# Side-chain chemistry at the surface of a tRNA-binding domain

A surface that mixes nonpolar side chains, charged groups and exposed backbone poses a chemical problem: a binder must cover the greasy parts while compensating the polar ones for the water they lose. Here that surface belongs to the tRNA-binding domain of the phenylalanine–tRNA ligase beta subunit from Xanthomonas axonopodis pv. citri.

Target: GESLGQVVVARIVEAVRHPEADRLQVCSVDAGQGELMQIVCGAPNARAGLVAPLALVGAKIGELTITAAKLRGVASNGMLCSAKELGLDSDASGLFELPDDAPVGQALA

Starting minibinder, 88 residues: DIYEVYVGGTKTVPVELEDGDSASDYKIDVSFTNLDLLFASADVDGDNLIVTGERASKKVTFNVKVTNKKTGKYRKFTFYVRVKNPPQ

Structure prediction before any mutation:
Amino acid sequence: GESLGQVVVARIVEAVRHPEADRLQVCSVDAGQGELMQIVCGAPNARAGLVAPLALVGAKIGELTITAAKLRGVASNGMLCSAKELGLDSDASGLFELPDDAPVGQALA
Amino acid sequence: DIYEVYVGGTKTVPVELEDGDSASDYKIDVSFTNLDLLFASADVDGDNLIVTGERASKKVTFNVKVTNKKTGKYRKFTFYVRVKNPPQ
């Protein structure tokens, strides 16, 4: 469906500490959308260079539709995903790591 | 245990420590998923967790690990937060 086509391969270009929340990072993410996207992320493995699934605004993850939001005062325009959030297994300990050569911007399903 | 917080508000969740010890003797780690982060976040302040409500939810899950720095022993627990819209 349309919601499944809204989860794409993305690369974290930069991850910096969130100014208001020490356990969060503000990521600049290349998702093949024409410009870098700002995504707030709490996953411990988020780092520059990591390729991971990004749920775009409008994607359905379970019963939830992803929307643009402010998270602790910083705008976030999508959600980086764990394997659990994608329904692939029970692992939610960190982002689902994709191969370094995965095609940024390609839909996962 | 379910704690409650309003959207835009905070709730303090105390972490129980052994008698006679200070918060500086422990390392407190809180974890949550990016999906849960859409609804609430948590910071550590001494022996307290400060939960900030972002968006209404019937249940947000937080996992906590408390490690005694002197002994290396640790314990884990989970708590839940209901995030409510403020009264109109």

All structures and outcomes here are computed predictions, unverified by measurement. Each mutant is made from, and compared with, the best design so far, called the reference.

## The first helix and neighbouring strands

The first mutant is T33→S/N34→L. Binder T33, in a loop, only grazes target E85 and A92. Binder N34, in the first helix, rests against target C41 and M79, hydrogen-bonds to the backbone of G42 and L80, and bonds to E85 through its own backbone. The change is predicted to hurt binding severely. No reliable bound arrangement emerges, plausibly because leucine cannot replace the amide's hydrogen bonds, although the swaps are not separated here.

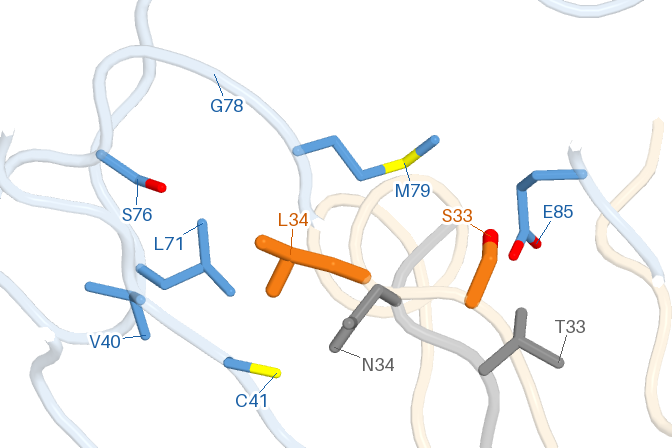
N34→L and T33→S near target C41, M79 and E85, with old side chains gray, new ones orange and target residues blue. Here and below, any dashes link polar atoms that lie close in one sampled model; only those that persist from model to model count as bonds in the text.

T33→H/N34→L/L38→Y alters the same positions along with helix residue L38, which lightly brushes target L64, I66, L71 and M79. The combination makes modelled binding far weaker, and the binder's placement is uncertain. Leucine at 34 is again a suspect, but either new ring could contribute.

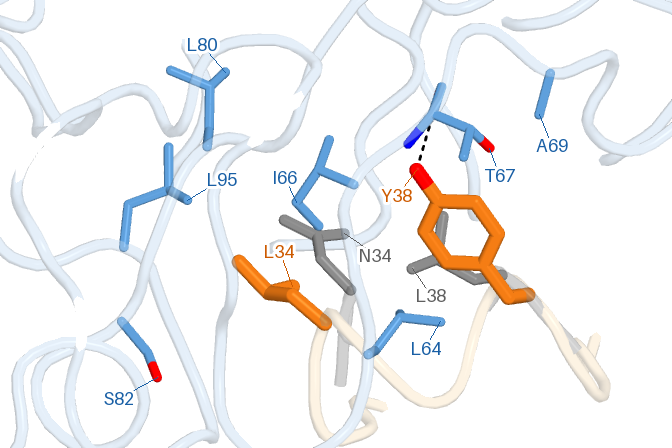
N34→L and L38→Y, with target residues including L64, I66, L80 and L95.

V30→D/D43→M concerns the binder's strands, where V30 lies against target R23 and D43 forms a salt bridge with target R72. For this mutant, predicted association is strongly disfavored relative to the reference. There is no trustworthy complex to inspect, but methionine cannot keep the salt bridge, and aspartate may suit the arginine's hydrocarbon stem less well than valine does.

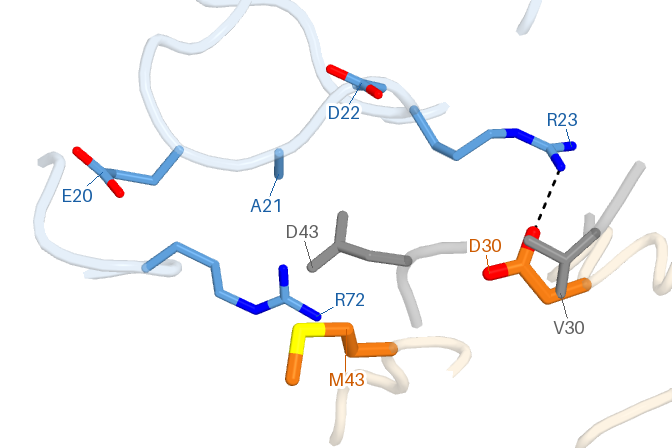
D43→M and V30→D beside target D22, R23 and R72.

N34→H/T52→D replaces the amide that bonds to target G42 and L80, together with a strand threonine that leans on target R72. Relative to the reference, computed binding deteriorates sharply, with no dependable pose. Histidine can form hydrogen bonds, but its ring may present them at the wrong angles; the aspartate's share is unknown.

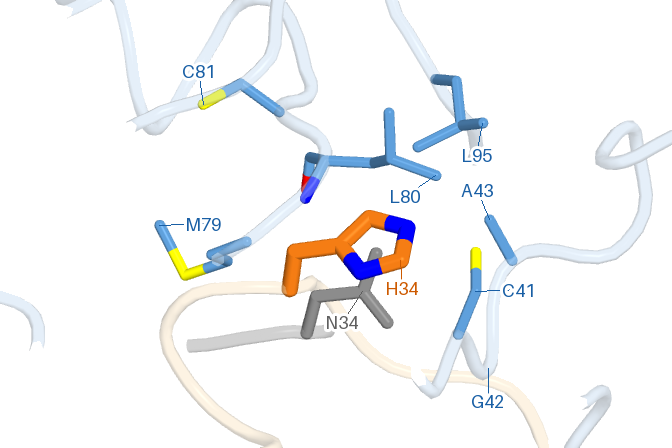
N34→H among target C41, G42, M79 and L80.

In L37→V/A42→Q, the original helix leucine contacts target L24 and L71, while the strand alanine scarcely reaches target R23. With these swaps, affinity is expected to fall steeply. The binder cannot be placed with confidence. Valine may be too short for the target's leucines and less comfortable in a helix, or glutamine may crowd the interface.

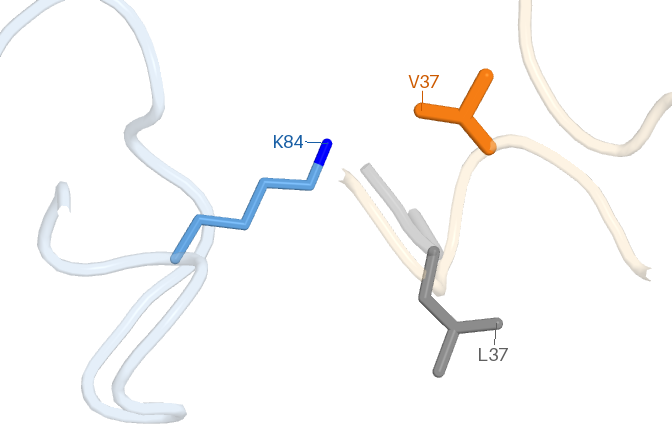
L37→V with target K84, the old binder laid onto the new pose.

N34→E/L35→A/L38→M lies wholly within the helix. Binder N34 bonds to the target backbone, L35 sits against target L64, M79 and E85, and L38 makes only glancing contact. The change is predicted to help binding greatly, and this mutant replaces the starting design as the reference.

Binder E34 hydrogen-bonds to the backbone of target G42 and A43, giving up L80, and fits against C41, G42 and M79. Binder A35 retains only target E85, including the backbone hydrogen bond, while M38 settles onto target L71 and M79. A longer polar residue at 34 and a flexible one at 38 may seat the helix better, but no single swap can take the credit.

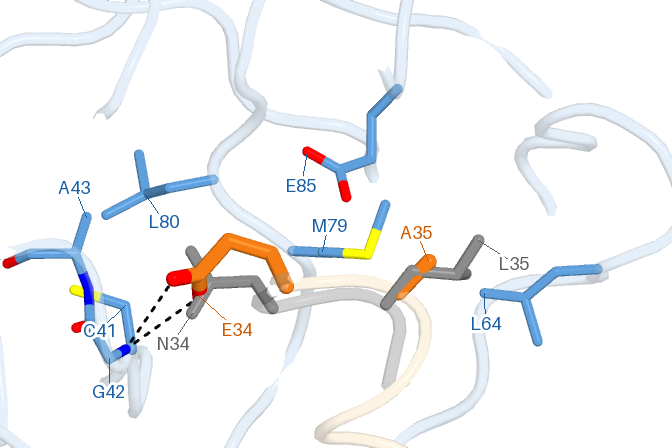
N34→E and L35→A beside target G42, A43, M79 and E85.

E34→Q/M38→Q puts amides in place of that backbone-bonding glutamate and the methionine touching target L71 and M79. The pair makes predicted binding stronger and is carried forward. Binder Q34 keeps the hydrogen bond to target G42 but now simply rests against A43, and Q38 retains target M79. Elsewhere, binder F32 gains target G42, while L37 loses target L71. A neutral amide may be cheaper to bury than a carboxylate, though the contacts alone do not explain the gain.

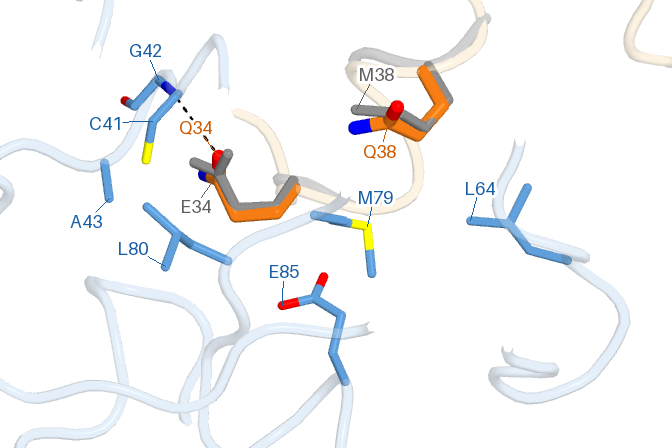
E34→Q and M38→Q with target G42, A43, L64 and M79.

## The edge facing target L71 and R72

E54→Y alters a binder loop residue that touches target L71 and hydrogen-bonds to the backbone of R72. For the binder carrying it, modelled association is favored over the reference, so the swap is kept. Tyrosine preserves both interactions, and its ring probably covers the leucine better than a charged side chain does. Binder L37 also regains target L71 and Q34 reaches target E85 and L95, while packing between binder F32, Q34 and S41 and target G42, A43 and R72, respectively, lapses.

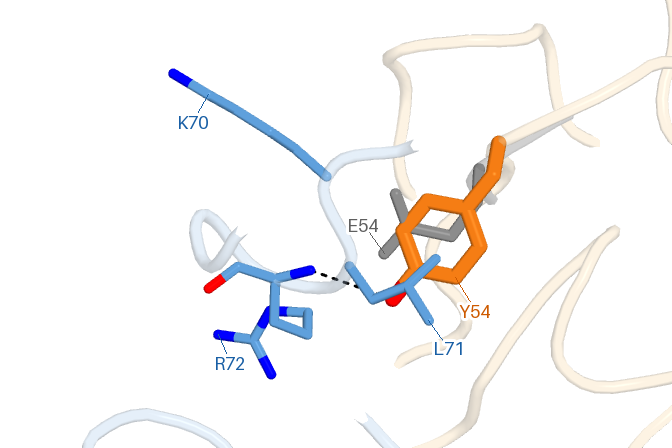
E54→Y beside target K70, L71 and R72.

V30→Y/Y54→W enlarges both that tyrosine and the valine lying against target R23. Compared with the reference, predicted binding deteriorates. Binder Y30 still contacts target R23 and adds a backbone hydrogen bond to it, whereas W54 lies on target L71 and R72 without bonding to the R72 backbone. That missing bond may be responsible, as may binder F32 trading target L24 for G42, or T33 leaving target A92.

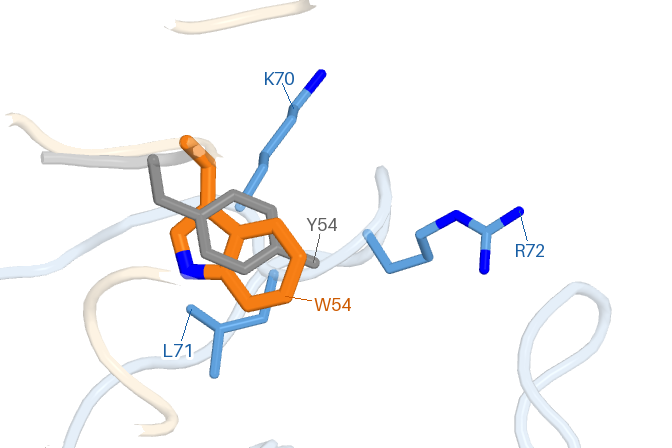
Y54→W beside target K70, L71 and R72.

## The entrance to the helix

T33→S, now alone, removes a methyl group from a residue that touches target A92 in the current reference. Affinity is expected to stay about the same, and the reference stands. Serine only skims target E85 and A92, while binder Q34 picks up target L80 and Y54 leans on target R72. The methyl seems dispensable, which points to N34→L as the first mutant's problem, albeit in a different background.

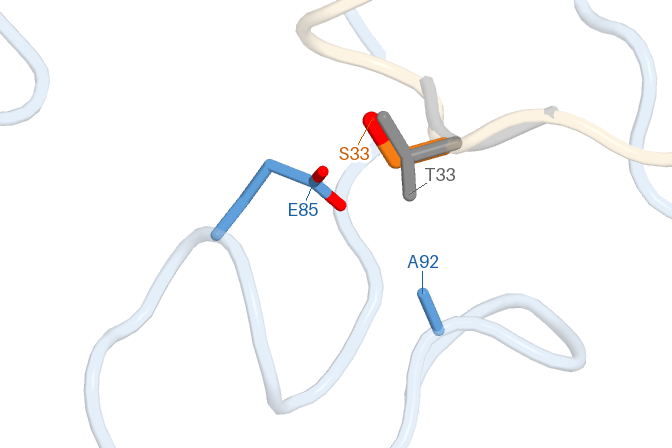
T33→S near target E85 and A92.

Q34→W replaces the glutamine that bonds to the backbone of target G42 and nestles against M79, E85 and L95. The change is predicted to hurt binding badly. The binder shifts, and tryptophan spreads over target G42, A43, P44, S82, G94 and L95, hydrogen-bonding to the backbone of A92 and S93. The bonds to target G42 and E85 disappear, and binder V30, F32 and T33 lose their former partners. The ring is probably too large for the original seat, and its broad new contact does not appear to compensate.

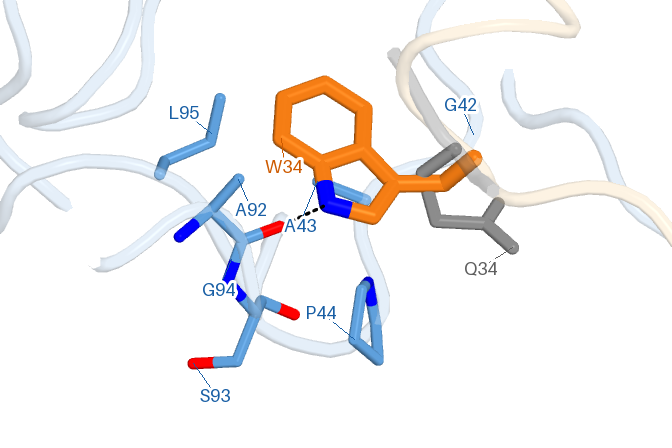
Q34→W among target G42, P44, A92, S93 and L95, the old binder laid onto the new pose.

## The strands and loops around target R23 and R72

S41→Q/D43→E lengthens two residues on one binder strand. S41 hardly meets target R72, while D43 forms a salt bridge with it and touches target A21. The swaps make computed binding much weaker. Binder E43 keeps both interactions but comes close to the like charge of target D22. Binder Q41 reaches target L24, which F32 abandons for R23, and contacts at binder positions 33 and 34 also rearrange. Repulsion and crowding are both plausible causes.

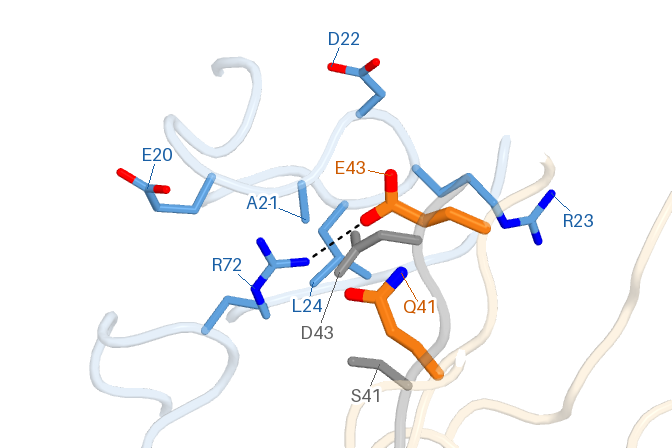
D43→E and S41→Q with target A21, D22, L24 and R72.

F32→N removes a ring in the binder's loop that rests on target L24. For this mutant, predicted association is on par with the reference, which is retained. Asparagine finds no lasting partner, and binder V30 loses target R23. These contacts apparently contribute little, which weakens the loss of L24 packing as an explanation for earlier outcomes.

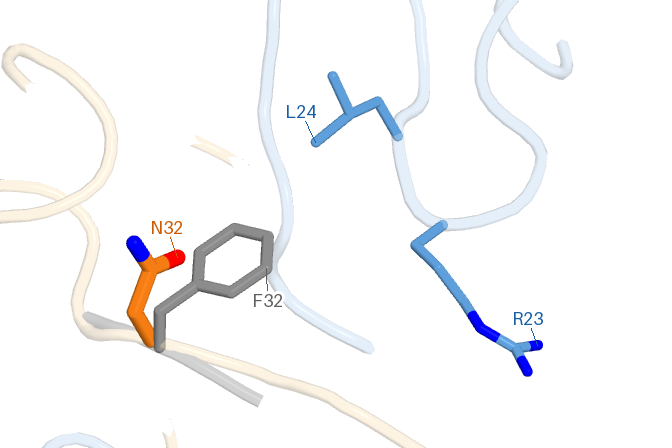
F32→N near target R23 and L24.

V30→E/T33→Y/Y54→L replaces the binder residues that contact target R23, A92 and the L71–R72 pair, respectively. Against the reference, modelled binding deteriorates greatly, and no credible complex forms. Leucine cannot supply tyrosine's side-chain hydrogen bond, but the charge at 30 or the bulk at 33 could matter as much.

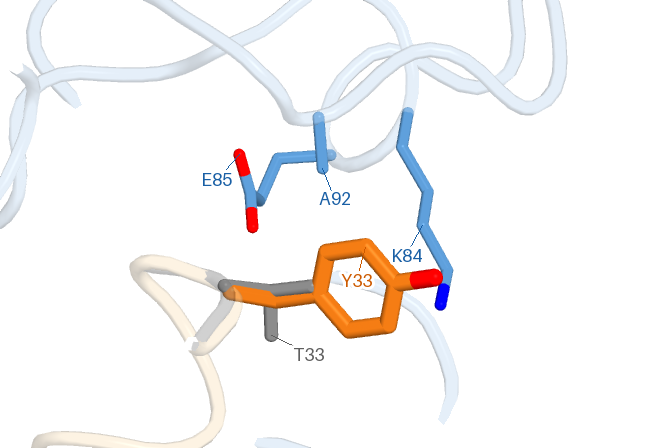
T33→Y near target K84, E85 and A92.

## The interface as a whole

The best design carries N34→Q/L35→A/L38→Q/E54→Y. It is predicted to bind far better than the starting design, through a confidently modelled interface.

Final sequence: DIYEVYVGGTKTVPVELEDGDSASDYKIDVSFTQADLQFASADVDGDNLIVTGYRASKKVTFNVKVTNKKTGKYRKFTFYVRVKNPPQ

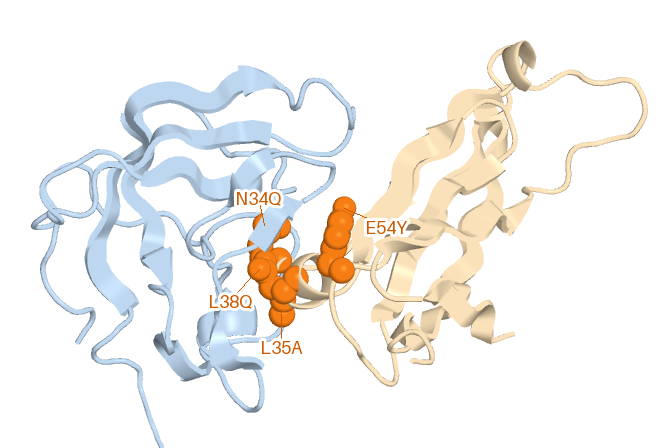
The whole final complex, with the target pale blue, the binder pale orange and side chains that differ from the start as orange spheres.

The predictions favor a flexible polar side chain at binder position 34, glutamine or glutamate, that hydrogen-bonds to the target backbone at G42. Along the helix, alanine suffices at 35, whose backbone engages target E85. Binder L37 covers target L24, C41 and L71, and F39 covers target L64. Glutamine or methionine at 38 reaches target M79, although neither is tested alone.

Around target R72, the favored arrangement is a short aspartate at binder position 43 for the salt bridge, threonine at 52, and tyrosine at 54 for both packing and hydrogen bonding. Valine remains the safest choice at 30, facing target R23, while 32 tolerates asparagine and 33 tolerates serine.

The clearest thing to avoid is tryptophan at 34. Evidence from combined swaps also argues against leucine or histidine there, shortening L37, acidic residues at 30, extending the charge at 43 toward target D22, and giving up the hydrogen bond at 54.